# Side chains at the interface: a nanobody against ribonuclease VapC

The nanobody covers a surface of the bacterial ribonuclease VapC formed mainly by helices and their adjoining loops. Hydrophobic side chains there lie among charged ones, amides and exposed backbone.

Target sequence: MNIILLDTNIVSFLYKGDSRAKQYASYLQGQRLAISFMTVAELYQWAAVRRWGAGRKKQLEESLKANYIILAFNIELCQIWREIRAVRRARGKPISPQDAWIAATALQYKLPLVTHNPADFEDIQNLEVITAVS

Starting nanobody: QLQLVESGGGLVQAGGSMRLSCAASGSISVYVYGWHRQAPGKQRELVAAIGLLGTLYDDSVKGRFTISRDNTKNTVYLQMNSLKVEDTAVYYCARSLVFYIEPDYWGQGTQVTVSS

In silico complex, binder last:
């Protein structure tokens, strides 16, 4: 049983029952599921934009803690994050800060990253990407 | 250790209705709960599931079956209307962490028999 890191969109699909998540079931089954702290932040931002009440936000928090290993940031992660962004900028393909945190988390913990947007994670050395796209 | 106990099954005439209940020994609010069925000679299949943000239905039951839950009673329900002989099966309640992932807990099952 291995640990795999999920991109924020995959987590969203799984909560909504979005049919796009169906393609990932075989990759996820039997694995321990991890998310970055940045995914938690993005899900709370989504809840805030949707104006969720306190009860619904608490249910999201409880579900995340029950269903995922949540990987916190640390100082070494910041250096990996900077390196990813510097390389992508130098190649004229800037990566968003949010995606860079998720990619850095995958690299630091040596985890494969499951994503529905593999193009966002192109040209990141040593990053294993799992996707149903293409 | 989560325990799931189904009830409400039995014999019903085609066109009739039946409500199944699944009582959980713990909180249900943050998990996905589903009803699966297994007809004689067939593999177990998902019928309906309910999670934090949505519901799913198999195409064969859409418009006829409704899944719901009461978090205060830790109970999941399957309302089955316009029943057909093809709906005859053992119905199982099950828990998953998220949609599309195989259940980690199963009930014992309740028989539903639809007669013509």
């Amino acid at each position: 049983m291995n640990i795999i890191l999920l991109d924020t969109n995959i987590v969203s699909f799984l909560y909504k029952g979005d049919s796009r998540a169906k393609q990932y079931a075989s990759y996820l089954q039997g694995q321990r599921l991890a998310i970055s702290f940045m995914t938690v932040a993005e899900l709370y931002q989504w809840a805030a934009v949707r104006r969720w009440g306190a009860g619904r936000k608490k249910q999201l928090e409880e579900s995340l803690k029950a269903n995922y290993i949540i990987l916190a940031f640390n100082i070494e992660l910041c250096q990996i994050w900077r390196e990813i962004r510097a390389v992508r900028r130098a190649r004229g393909k800037p990566i968003s800060p949010q995606d860079a945190w998720i990619a850095a988390t995958a690299l630091q913990y040596k985890l494969p990253l499951v994503t529905h947007n593999p193009a966002d994670f192109e040209d990141i050395q040593n990053l294993e990407v799992i996707t149903a796209v293409s | 250790q989560l325990q799931l106990v189904e009830s409400g099954g039995g014999l019903v005439q085609a066109g009739g209705s039946m409500r199944l209940s699944c009582a959980a020994s713990g909180s249900i609010s943050v998990y996905v709960y589903g009803w699966h069925r297994q007809a004689p000679g067939k593999q177990r299949e998902l019928v309906a599931a309910i999670g934090l943000l949505g519901t799913l239905y198999d195409d064969s039951v859409k418009g006829r079956f409704t899944i719901s839950r009461d978090n205060t009673k830790n109970t999941v329900y399957l309302q089955m209307n316009s029943l057909k002989v093809e709906d005859t099966a053992v119905y199982y309640c099950a828990r998953s962490l998220v949609f599309y992932i195989e259940p980690d807990y199963w009930g014992q099952g309740t028989q539903v028999t639809v007669s013509s």

All structures here are predictions, and each effect on binding is computed from them rather than measured. Numbering runs sequentially along each chain, without an antibody scheme.

At the start, the nanobody's first binding loop, CDR1, meets the target helix bearing Glu62, Ser63 and Ala66. CDR2 sits around target Tyr15, while CDR3 spreads from target Leu14 to Gln29 and also reaches Asn67. Each variant is compared with the baseline, the best design so far, and its substitutions are carried forward only if it ranks higher.

## 1. Y31V and L53M

Combining Y31V in CDR1 with L53M in CDR2 gives a predicted loss. Binder Tyr31 rests against target Ala66, whereas the smaller valine only grazes Asn67. Met53 keeps leucine's target neighbors, Tyr15, Lys16, Trp46 and Trp52, but binder Leu56 loses target Gly17. Thinner packing may be the cause, though neither substitution is isolated.

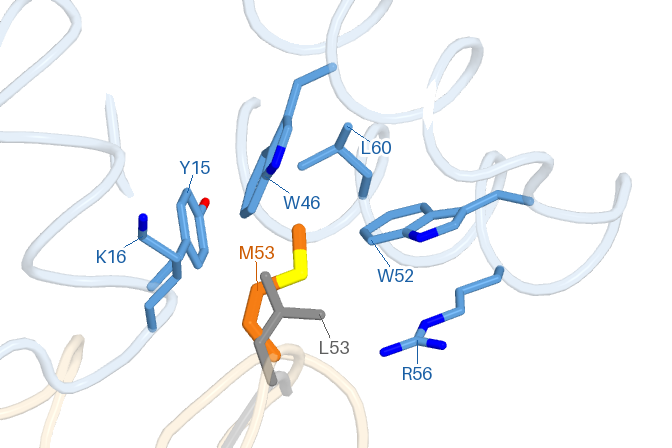
L53M, with the old side chain in gray, the new in orange, and target residues including Tyr15, Lys16, Trp46 and Trp52 in blue. These views use one predicted model apiece and draw its polar contacts as dashes; only those that persist from model to model count as bonds in the text.

## 2. E102K

E102K in CDR3 leaves predicted binding essentially unchanged and is not kept. Glutamate and lysine both lie against target Gln29 and hydrogen-bond to it through their backbone. A main-chain bond needs no particular side chain, which may be why reversing the charge matters so little.

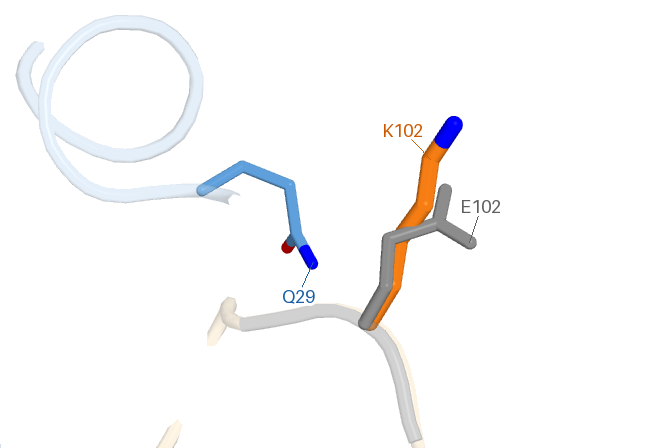
E102K beside target Gln29.

## 3. L52R and F99N

With L52R in CDR2 and F99N in CDR3, the variant ranks far lower. In the baseline, binder Leu52 contacts target Tyr15, Gln59 and Leu60, and binder Phe99 covers the target from Leu14 to Gly17. The variant cannot be placed reliably, so its contacts are unknown. Exchanging these hydrophobic groups for charged or polar ones plausibly removes important packing, but the cost cannot be assigned to either alone.

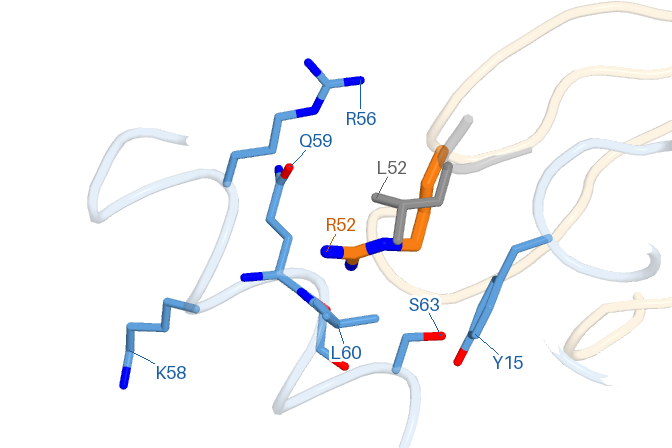
L52R laid onto the baseline's pose, near target Tyr15, Arg56, Gln59 and Leu60.

## 4. I101L

The CDR3 substitution I101L is computed to be favorable and enters the baseline. Both isomers contact target Leu28. Elsewhere, binder Val30 gains contact with target Gln59, while binder Leu97 loses its backbone hydrogen bond to target Asn67. Leucine branches farther from the backbone than isoleucine and may fit more comfortably, although the contacts offer no clear explanation.

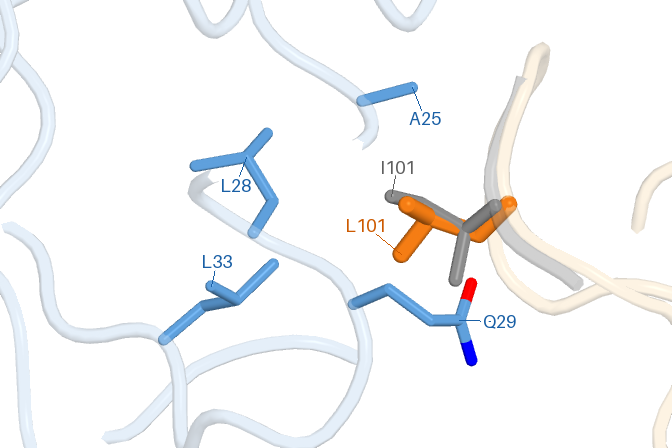
I101L among target Ala25, Leu28, Gln29 and Leu33.

## 5. L97T and L101F

A variant carrying L97T and L101F, both in CDR3, is predicted to bind more weakly. Binder position 97 only brushes target Asn67 with either side chain. Phe101 extends beyond target Leu28 to Ala25, Gln29 and Leu33, yet binder Val30 loses a backbone hydrogen bond to target Ser63, and binder Leu52 leaves target Tyr15. Perhaps the bulky ring shifts the nanobody, buying local contact at the expense of other loops, though threonine may also contribute.

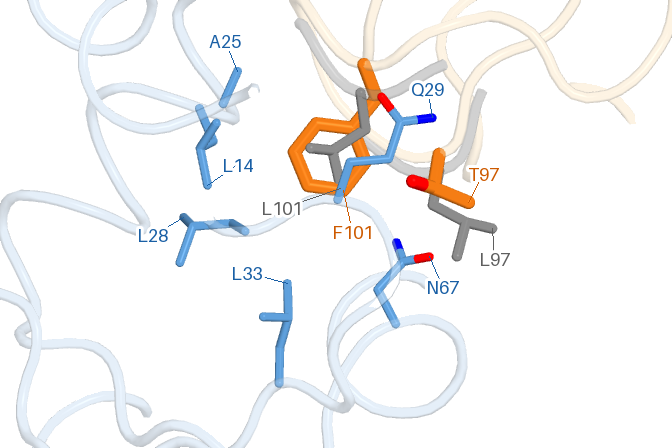
L101F and L97T with target Ala25, Leu28, Gln29, Leu33 and Asn67.

## 6. V30P

V30P in CDR1 ranks about level with the baseline, so valine stays. Proline retains contact with target Glu62 and Ser63, including the backbone hydrogen bond to Ser63. It gives up target Gln59, while binder Ser29 gains a hydrogen bond to Glu62. These small changes may offset each other.

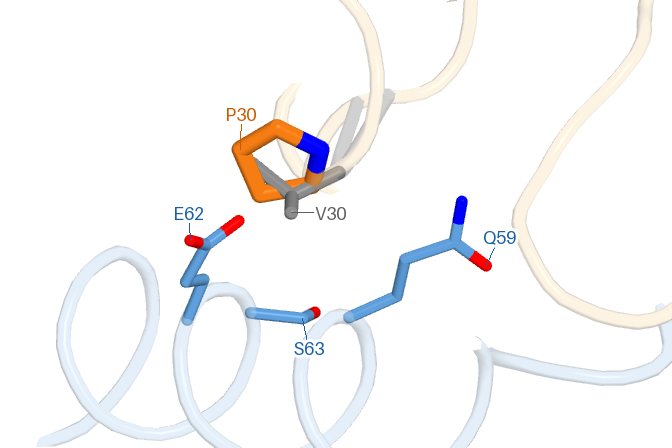
V30P next to target Gln59, Glu62 and Ser63.

## 7. Y100N

Y100N in CDR3 brings a large predicted loss. Binder Tyr100 lies across target Gly17, Asp18, Ala21 and Lys22, and hydrogen-bonds to the backbone of Gly17 and Asp18. With asparagine, no dependable arrangement of the complex emerges. Asparagine can also form hydrogen bonds, but it probably lacks the reach and broad face needed to span this patch.

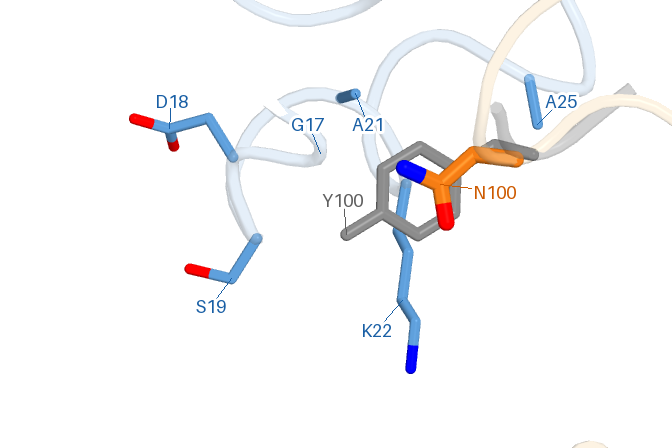
Y100N with target Gly17, Asp18, Ala21 and Lys22.

## 8. L101S

The CDR3 substitution L101S is computed to be strongly unfavorable. Leucine leans on target Leu28, whereas serine finds no lasting contact. Its binder neighbors also suffer: Tyr100 loses its packing and hydrogen bond with target Asp18, and Glu102 its backbone bond to target Gln29. Binder Leu97 regains its bond to target Asn67, evidently without compensating. A hydrophobic side chain at 101 seems to hold this stretch of loop in place.

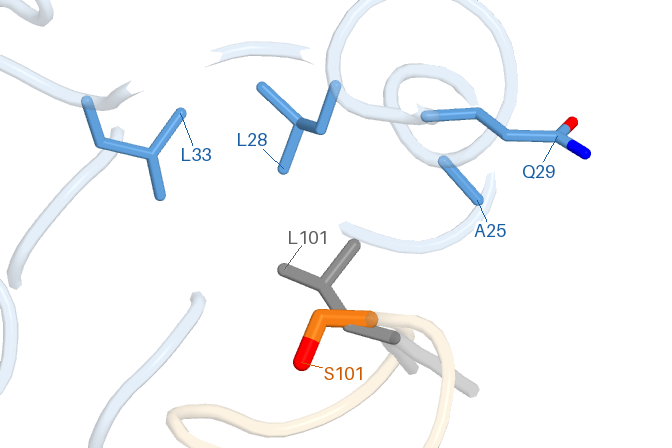
L101S near target Ala25, Leu28, Gln29 and Leu33.

## 9. L97K

With L97K in CDR3, the nanobody is predicted to bind more tightly, and Lys97 joins Leu101 in the baseline. Leucine skims target Asn67, and lysine makes similarly faint contact with Ala66 and Asn67. Binder Val30 loses target Gln59. No salt bridge appears, and these contacts do not explain the gain.

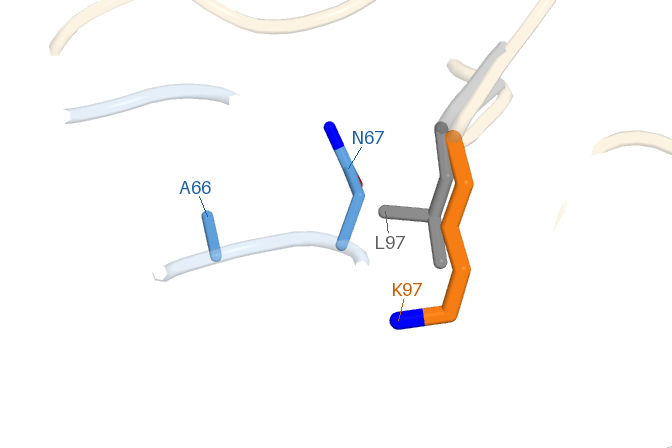
L97K beside target Ala66 and Asn67.

## 10. V30F and L101E

Pairing V30F in CDR1 with L101E in CDR3 ranks far below the baseline. Binder Val30 ordinarily meets target Glu62 and Ser63, and binder Leu101 meets target Leu28, but the variant's placement is too uncertain to assign contacts. A carboxylate beside Leu28 would be costly to strip of water, in keeping with serine's poor showing. Phenylalanine might also crowd the target helix.

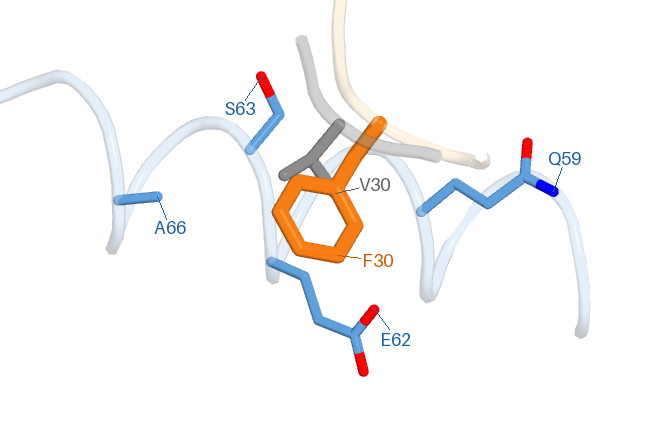
V30F with target Gln59, Glu62, Ser63 and Ala66.

## 11. V30P with Lys97 present

On the baseline that now carries Lys97, V30P again makes no appreciable predicted difference. Proline preserves valine's contacts with target Glu62 and Ser63 and adds a backbone hydrogen bond to Asn67, as does binder Lys97. Binder Ser29 gains contact with target Gln59 and a hydrogen bond to Glu62. Additional contacts need not raise a design's rank, and valine is retained.

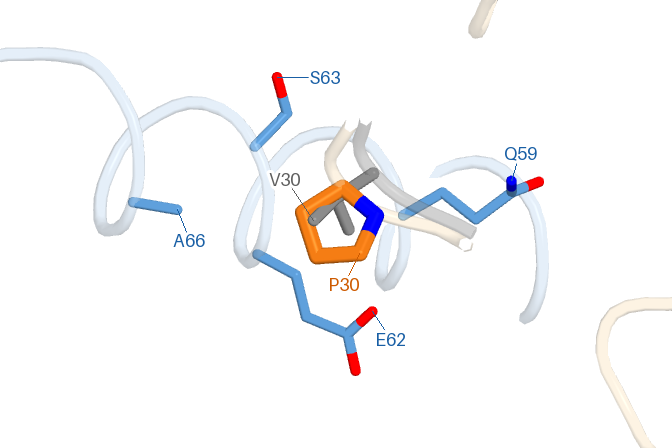
V30P alongside target Gln59, Glu62, Ser63 and Ala66.

## 12. K97N and L101N

Together, K97N and L101N in CDR3 produce a large predicted loss. Asn97 engages target Asn67 more closely than lysine does, through packing and a backbone hydrogen bond. Asn101, however, replaces leucine's firm contact with only a glancing approach to target Leu28 and Leu33. Binder Leu53 and Glu102 lose their backbone bonds to target Tyr15 and Gln29, respectively. The resemblance to L101S points toward position 101, though removing Lys97 may add to the cost.

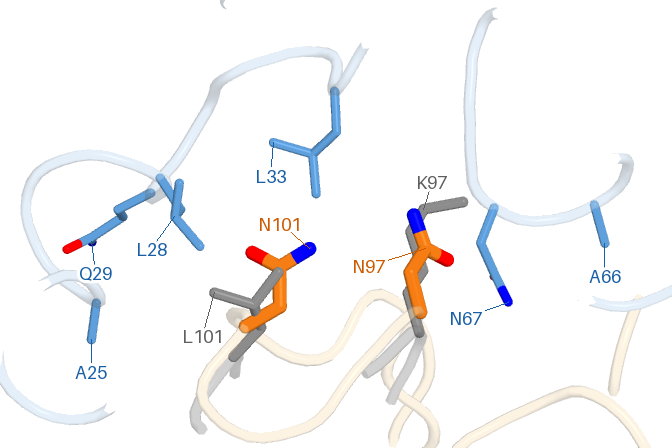
L101N and K97N with target Leu28, Gln29, Leu33, Ala66 and Asn67.

## 13. Y100Q

The CDR3 variant Y100Q is predicted to bind much more weakly. Glutamine still reaches target Ala21 and Lys22, but lacks tyrosine's contacts with Gly17 and Asp18 and its hydrogen bond to the Gly17 backbone. An amide longer than asparagine thus also falls short, suggesting that the phenolic ring matters because it spans both loop and helix.

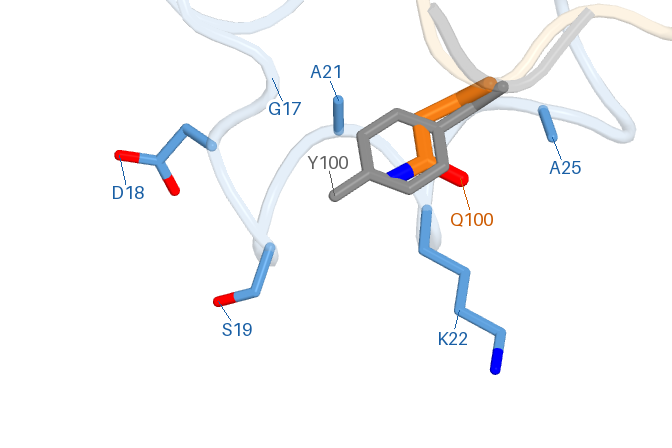
Y100Q near target Gly17, Asp18, Ala21 and Lys22.

## 14. L52P and L53D

The adjacent CDR2 substitutions L52P and L53D yield a predicted gain, and both enter the baseline. Pro52 keeps target Tyr15 and Gln59 but releases Leu60. Asp53 stays against target Tyr15 and Lys16, giving up Trp46, Trp52 and the main-chain bond to Tyr15, and forms salt bridges with Lys16 and Arg56.

Elsewhere, binder Val30 gains target Ala66, while target Asn67 picks up contact with binder Tyr31 and a bond to the Lys97 backbone. Pairing an acid with the target's basic side chains plausibly outweighs the lost hydrophobic contact. Proline may help by stiffening the loop, but the two effects cannot be separated.

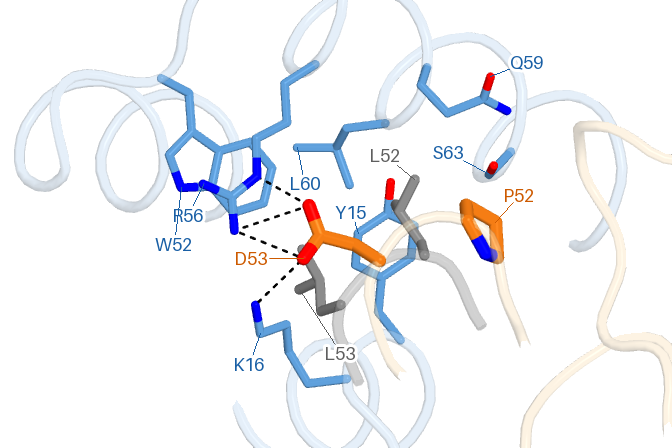
L53D and L52P with target Tyr15, Lys16, Trp52, Arg56 and Gln59.

## 15. E102D

E102D in CDR3 is computed to be roughly neutral, and glutamate remains. The shorter acid keeps both the contact with target Gln29 and the backbone hydrogen bond to it. As with lysine, the main chain appears to do the useful work.

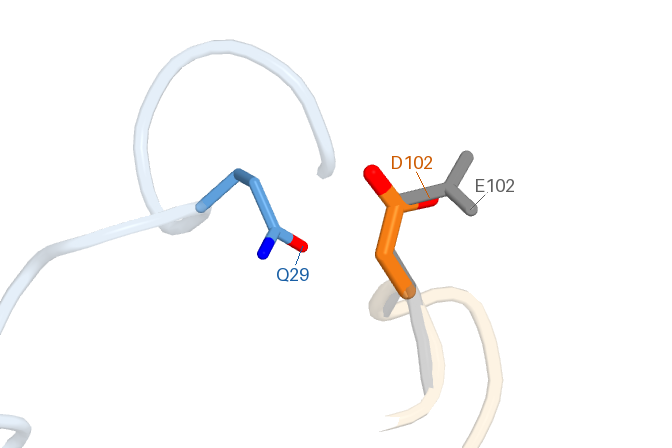
E102D beside target Gln29.

## 16. V30T and Y100L

V30T in CDR1 with Y100L in CDR3 ranks much lower. In the baseline, binder Val30 contacts target Glu62, Ser63 and Ala66 and bonds through its backbone to Asn67, while binder Tyr100 spans its patch between target Gly17 and Lys22. The variant yields no trustworthy model of the complex. Threonine resembles valine in shape, whereas leucine lacks tyrosine's ring and hydroxyl, so Y100L is the likelier cause, although it is not tested alone.

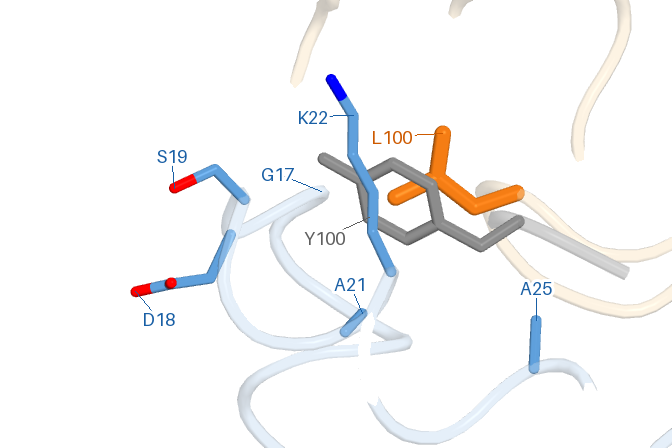
Y100L with target Gly17, Asp18, Ala21 and Lys22.

## 17. L56F and F99L

Combining L56F in CDR2 with F99L in CDR3 is computed to be highly unfavorable. Phe56 fails to maintain leucine's contact with target Gly17. Leu99 reaches only Gly17, whereas Phe99 also covers target Leu14, Tyr15 and Lys16 and shares a main-chain hydrogen bond with Leu14.

Binder Asp53 loses its contact and salt bridge with target Lys16, and binder Tyr31 leaves target Asn67. New contacts from binder Val98 to target Leu33 and binder Leu101 to target Gln29 do not make up the difference. The Phe99 ring may help seat the neighboring loops, though L56F could share responsibility.

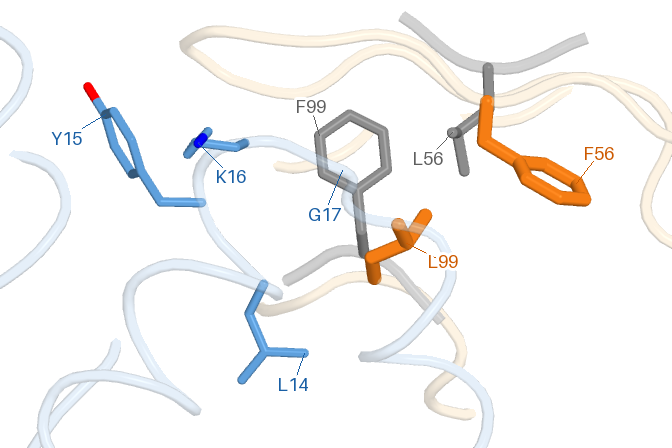
F99L and L56F with target Leu14, Tyr15, Lys16 and Gly17.

## What this surface asks of a binder

The best design overall is variant 14, which carries L52P, L53D, L97K and I101L. It ranks far above the starting nanobody, and its interface is predicted with confidence.

Final sequence: QLQLVESGGGLVQAGGSMRLSCAASGSISVYVYGWHRQAPGKQRELVAAIGPDGTLYDDSVKGRFTISRDNTKNTVYLQMNSLKVEDTAVYYCARSKVFYLEPDYWGQGTQVTVSS

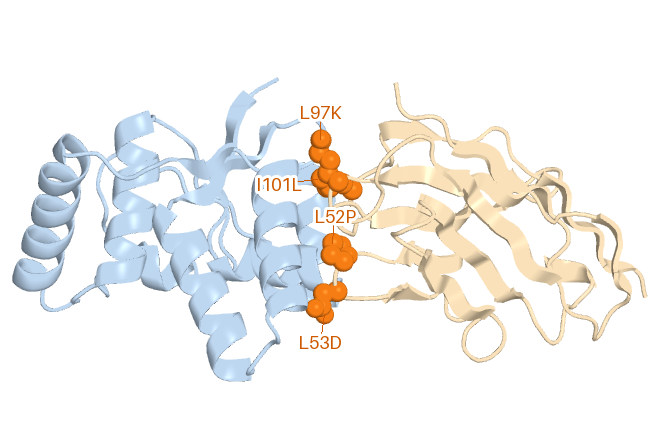
The whole final complex, with the target in pale blue, the binder in pale orange and the side chains that differ from the start as orange spheres.

The predictions favor an interface carried by aromatic and hydrophobic residues in CDR3. Binder position 100 prefers tyrosine, which covers target Gly17, Asp18, Ala21 and Lys22 while bonding to the loop backbone. Binder position 101 does best with leucine, against target Ala25 and Leu28. Phenylalanine at 99, over target Leu14 to Gly17, also appears important, though that evidence comes from paired substitutions.

In CDR2, the predictions favor Pro52 together with Asp53, placing an acid by target Lys16 and Arg56. Lysine is preferred to leucine at binder position 97, for reasons that remain unclear. There is more freedom where backbone bonds contribute: binder position 30 accepts valine or proline, and 102 accepts glutamate, aspartate or lysine.

The clearest things to avoid, by these predictions, are amides in place of Tyr100 and small polar residues at 101. Variants with a charge or a bulky ring at 101, or without the ring at 99, also rank lower, each alongside a second substitution.